# Reading the interface between a minibinder and PemK

The starting design is a 64-residue minibinder that lays two helices and a loop against the bacterial growth inhibitor PemK. All structures and binding effects described here are computed, and none has been measured.

Target sequence: MYIPERGDIVRICLNPVVGNEIQGEQRPVLVISPKRFNQYGLILVCPITQGEASISRKGGFYVSLMGYGLDTLGGVVANQSGTLDWRNRAIKKVETAPIELVQEVQDIITAIVND

Starting binder: KNFFFGFIKTPGEYVVYKYMVKYVLADLKLSPETPIELAKIAQEAAKKPPEETEKLLPELFKKQ

In silico complex, binder last:
Amino acid sequence: MYIPERGDIVRICLNPVVGNEIQGEQRPVLVISPKRFNQYGLILVCPITQGEASISRKGGFYVSLMGYGLDTLGGVVANQSGTLDWRNRAIKKVETAPIELVQEVQDIITAIVND
Amino acid sequence: KNFFFGFIKTPGEYVVYKYMVKYVLADLKLSPETPIELAKIAQEAAKKPPEETEKLLPELFKKQ
């Protein structure tokens, strides 16, 4: 049975989602919270977008996946992170991001919430 | 004031999100009870005033 781990890139159903956030069936996200926490259902994730990041790029909150040797394209939108229960959302692991990418995203999220 | 960001739809959910970032990402040593209780609080956060959620979270994380 798969349990999300920090650094995993997964596809997951984000519906129902409203407002200016990613919508659709299954979308790629980066898992930020560790497995020992995630096993109980709640995870912290950041969406990955492959096209619409202009606001995040202007704010400096977009972390490109380019250059990390990943199959997933686009970038992590670090200012649109959130929590959700991953069970019953058809979660599927795609690959694992390198620690350097995860740390950069974590630093941005931490700075946002401490602001 | 809009607290919605994809997965966060209410002020109570935003309180949970801030505690997740502050304590879970800081890699603090947490008791096994902490993630279980946080998940319960998160499930109810959308249904409650944020003040109720704010009362529960500091105590949960004080016990480590």

Binder helix 1 sets Y17, M20, V21, V24 and L25 on a largely hydrophobic surface that includes target F37, L44 and V113. Helix 2 covers target F37, Y40 and L42, while the N-terminal loop runs past target S81 and G82. Each variant is made from, and compared with, the best design so far, called the template.

## Helix 1 and the flanking loops

Q: What does V24->L do in helix 1?

A: It ranks about the same as the template. Valine touches target P34 and F37, whereas the longer leucine keeps only F37, and binder L25 loses target L44.

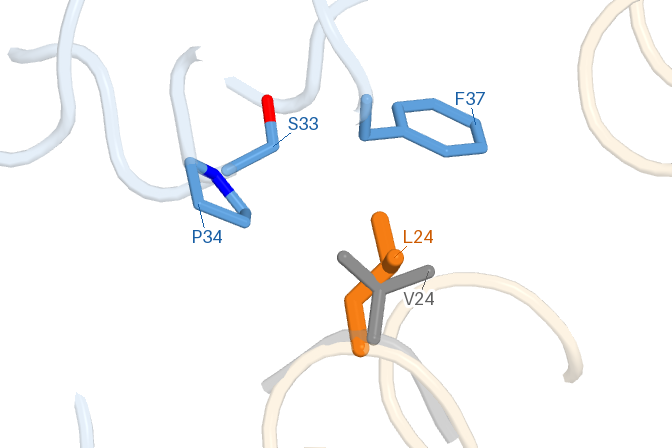
V24->L beside target S33, P34 and F37, with the old side chain gray, the new one orange and target residues blue. Throughout, dashed lines are the polar contacts of just the one model drawn; the text follows the consensus of the predictions, so the two can differ.

Q: How does L25->Q + D27->E fare?

A: The calculation has no clear preference. Position 25 trades packing on target I32 and L44 for hydrogen bonds to target Q106 and T110. In the following loop, position 27 swaps its salt bridge with target R36 for a backbone hydrogen bond. The gains may offset the losses.

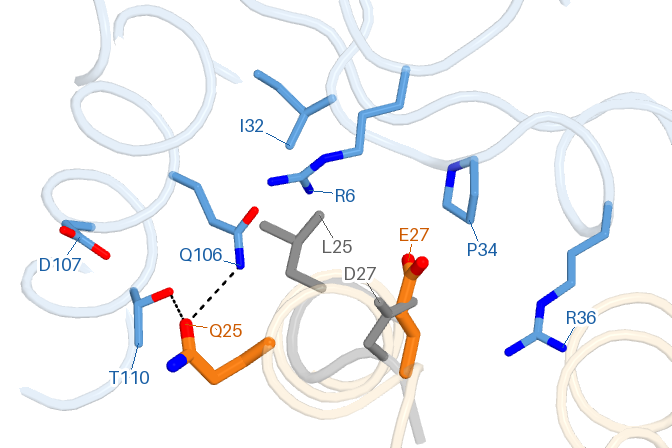
L25->Q + D27->E among target I32, R36, Q106 and T110.

Q: Does K1->Q matter at the N-terminus?

A: The ranking hardly moves. Neither residue has a lasting contact with PemK.

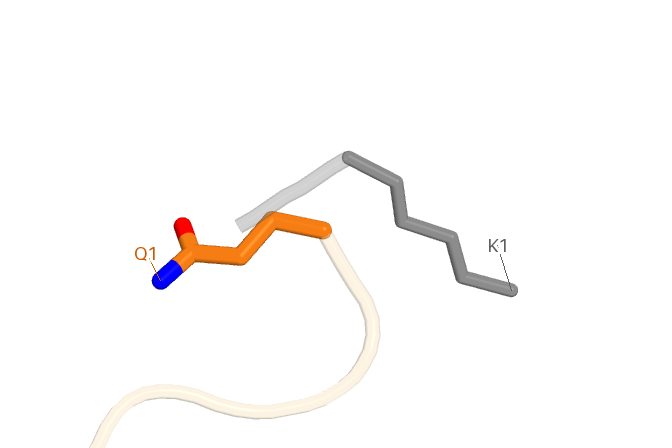
K1->Q, with the old binder laid onto the new pose and no target residue close enough to draw.

## Helix 2 and the surface around target F37

Q: What comes of adding aromatic rings with L25->F + A39->Y?

A: The variant is level by the score. F25 keeps leucine's partners and adds target Q106 and I109. In helix 2, where alanine only grazes PemK, Y39 rests on target L42 and hydrogen-bonds to target D85, although binder A42 loses target L42. Broader contact does not guarantee a better rank.

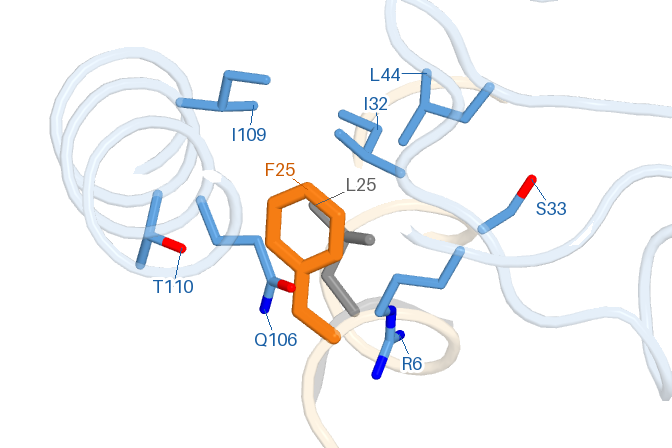
L25->F near target I32, L44, Q106 and I109.

Q: And I8->Q + L38->I?

A: This is roughly a tie. Loop position 8 lets go of target G82, and I38 in helix 2 keeps target F37 but not L42. The binder shifts, and its K9 hydrogen-bonds to the backbone of target S81, perhaps compensating.

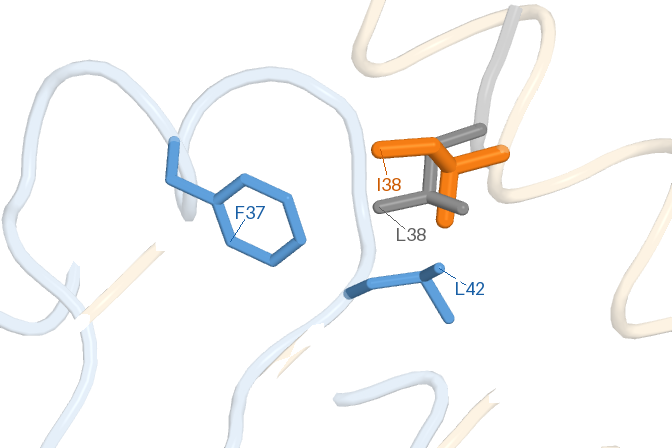
L38->I beside target F37 and L42.

Q: What happens with P35->L in helix 2?

A: It ranks better and becomes the template. Leucine keeps proline's contacts with target F37 and Y40 and also reaches target R36, to which binder L28 gains a backbone hydrogen bond. A larger nonpolar side chain plausibly covers this aromatic patch better, even though binder M20 and L38 lose target L42.

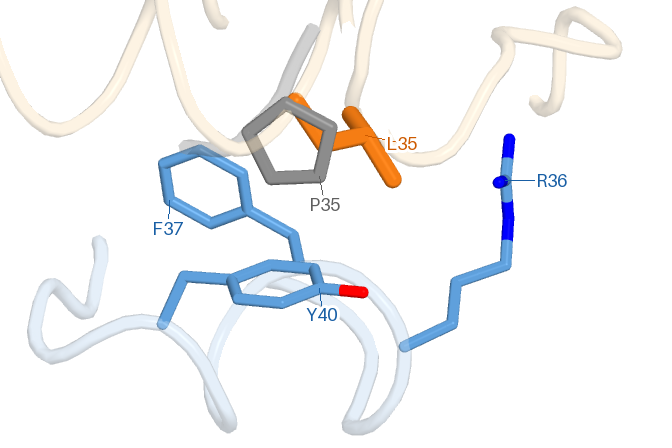
P35->L against target R36, F37 and Y40.

Q: How does V24->M + Q43->L compare?

A: The calculation disfavors it. M24 leaves target F37 for I32 and L44, and binder L25 loses its backbone hydrogen bond to target Q106. In helix 2, L43 presses on target D85, which glutamine only brushes. Either the lost contacts or a greasy group beside a carboxylate could be responsible.

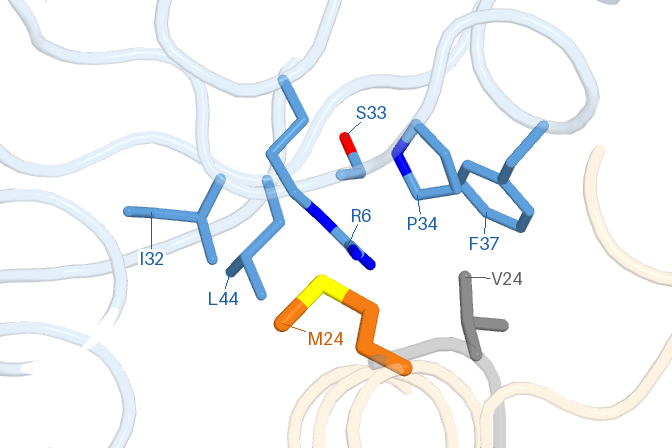
V24->M among target I32, P34, F37 and L44.

## The loops and the helical face

Q: What is the effect of F7->L + K18->M?

A: Neither design is clearly favored. The smaller L7 retains target L14, S81 and G82 but gives up V45, P47 and L84. Position 18 in helix 1 touches target V113 with either side chain, and binder D27 gains a salt bridge to target R36.

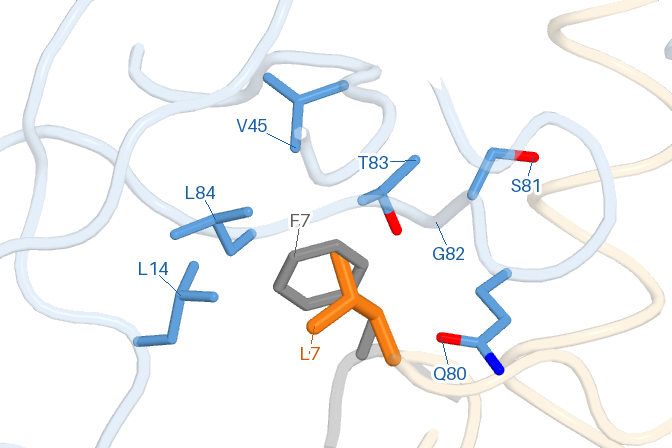
F7->L near target L14, V45, S81 and G82.

Q: Where does L30->K + Q43->Y land?

A: It is inferior by the score. Loop position 30 loses its faint contact with target R36, and Y43 merely skims target L42. The pose shifts, taking binder V24 off target P34 and breaking the backbone hydrogen bond between binder L25 and target Q106. The cost may therefore be indirect.

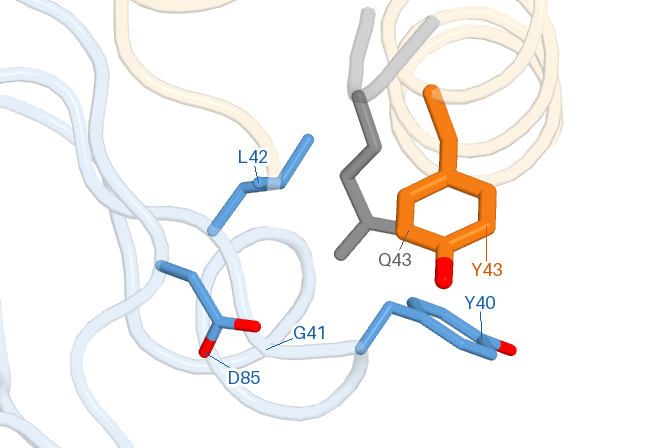
Q43->Y beside target Y40, G41, L42 and D85.

Q: What does V24->L do on the current template?

A: Here the calculation favors it, and it is carried forward. Leucine now holds both of valine's partners, target P34 and F37, while binder A39 gains target F37. The earlier, neutral test differs only in having proline at binder position 35, so L35 may help seat the larger side chain.

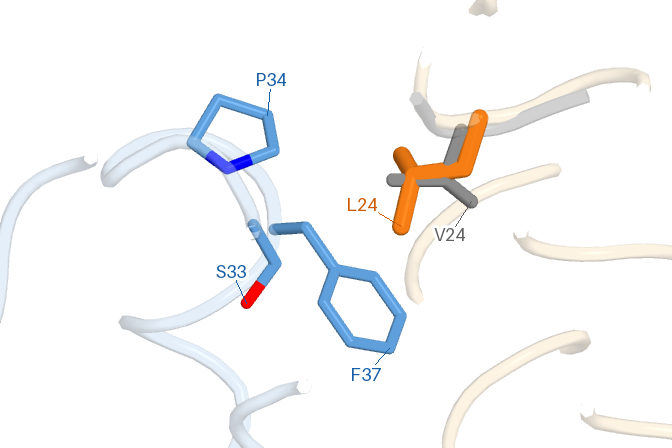
V24->L next to target S33, P34 and F37.

Q: What about introducing charges with Y17->E + I36->K?

A: The pair is superior by the score and joins the template. E17 preserves tyrosine's hydrogen bond to target S81 and its packing on target L44 and V113. K36 lies on target Y40 as isoleucine does, presumably using its methylene chain. Binder K9 also gains a hydrogen bond to the backbone of target S81. Neither change can be credited alone.

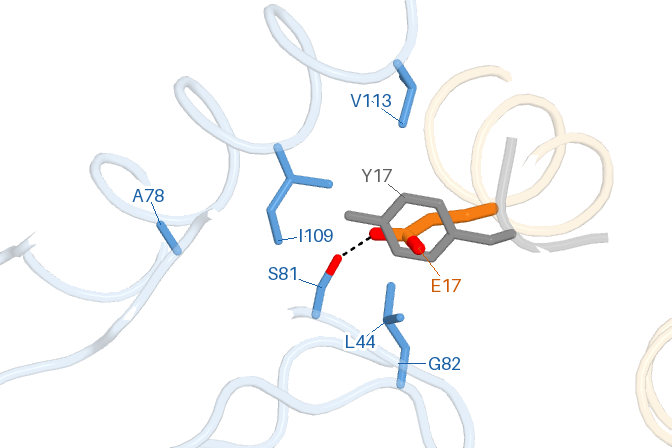
Y17->E among target L44, S81, G82 and V113.

## The N-terminal loop

Q: How does the design respond to K1->H + F7->N?

A: Its rank is essentially unchanged. H1 only grazes PemK, and N7 abandons phenylalanine's whole patch. Binder F4, however, picks up target V45, S81 and G82, suggesting that a neighboring ring can stand in.

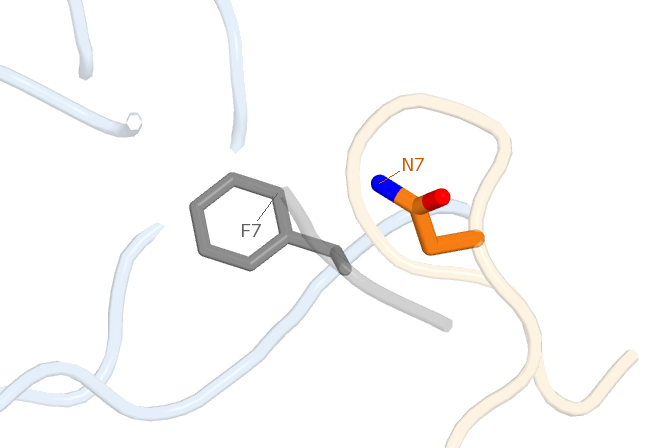
F7->N, with the old binder overlaid on the new pose and no target residue near enough to show.

Q: Does N2->E make a difference?

A: Hardly any, by the score. Asparagine's marginal contact with target S54 disappears, and binder F4 comes off target P47 and T49, so these contacts seem dispensable.

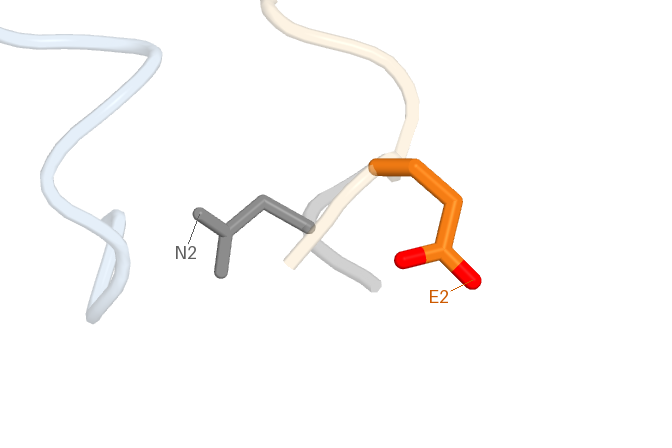
N2->E, with the old binder superimposed on the new pose and no target residue within drawing range.

## The rim from target R36 to L42

Q: What follows from L28->E + P58->K?

A: The variant ranks better and is the new template. Loop position 28 keeps its backbone hydrogen bond to target R36, and position 58 in helix 3 has no steady contact before or after. The contacts do not explain the gain, though an acid near arginine or the removal of a helical proline might help.

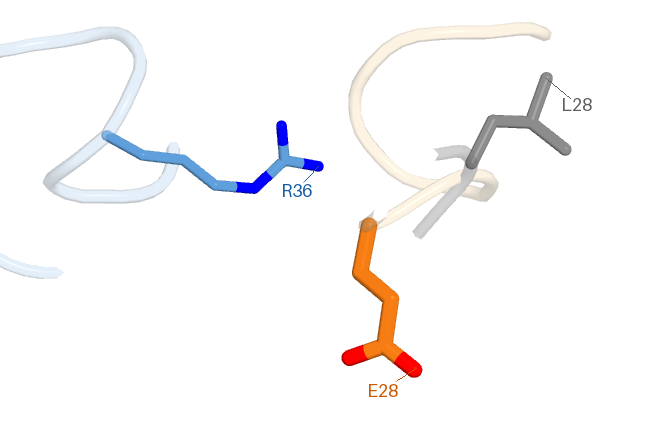
L28->E beside target R36.

Q: How does M20->I + Q43->K turn out?

A: It comes out about even. I20 in helix 1 loosens methionine's hold on target F37, L44 and T83. K43 keeps target L42, adds G41 and hydrogen-bonds to the backbone of target Y40, but approaches the like charge of target R87. These effects may cancel.

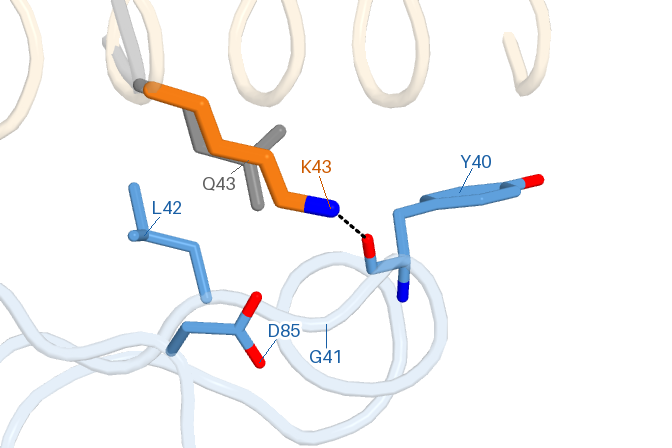
Q43->K near target Y40, G41, L42 and D85.

Q: What does A42->V bring to helix 2?

A: The calculation rates it much like the template. Valine settles on target L42 and T83, where alanine scarcely reaches L42. Meanwhile, binder F7 loses target L14, V45 and S81, possibly offsetting the added packing.

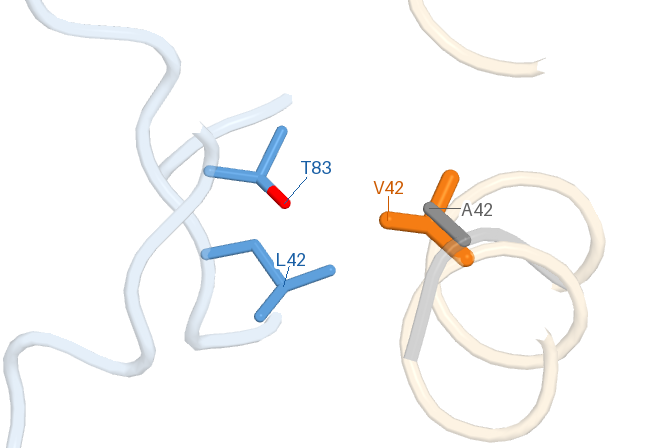
A42->V against target L42 and T83.

Q: And E28->D + P32->L?

A: It ranks alongside the template, which stays. The shorter D28 loses the backbone hydrogen bond to target R36, while binder L30 gains one. Position 32 in helix 2 remains at the fringe of the interface.

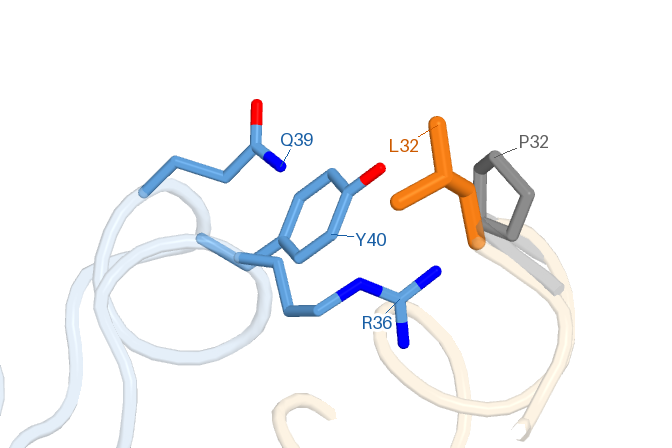
P32->L near target R36, Q39 and Y40.

## The whole interface

The best design carries Y17->E + V24->L + L28->E + P35->L + I36->K + P58->K. It ranks far better than the start, and its interface is predicted with confidence.

Final binder: KNFFFGFIKTPGEYVVEKYMVKYLLADEKLSPETLKELAKIAQEAAKKPPEETEKLLKELFKKQ

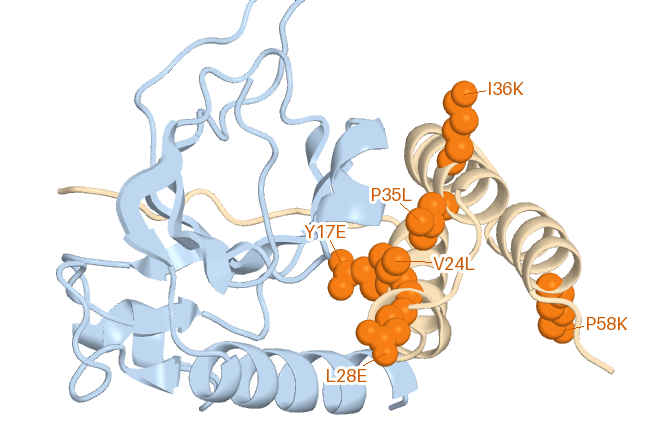
The final complex, with the target pale blue, the binder pale orange and side chains that differ from the start as orange spheres.

The predictions favor a nonpolar core around target F37, formed by binder M20, L24, L35, L38 and A39. Leucine has the clearest support at 35, and at 24 once L35 is present. Binder V21 and L25 extend this face toward target V113 and I32, although a variant with glutamine at 25 holds its rank.

Around that core, the favored design hydrogen-bonds to target S81 through binder E17 and K9, lays the long K36 side chain on target Y40, and meets target R36 with a backbone hydrogen bond from its loop. Binder F7 covers the patch at target V45 but appears replaceable.

The calculations argue against V24->M + Q43->L and L30->K + Q43->Y. Both put a bulky, less polar residue at binder position 43 and disturb the contacts of helix 1, so the cautious choice is leucine at 24 and a flexible polar side chain at 43.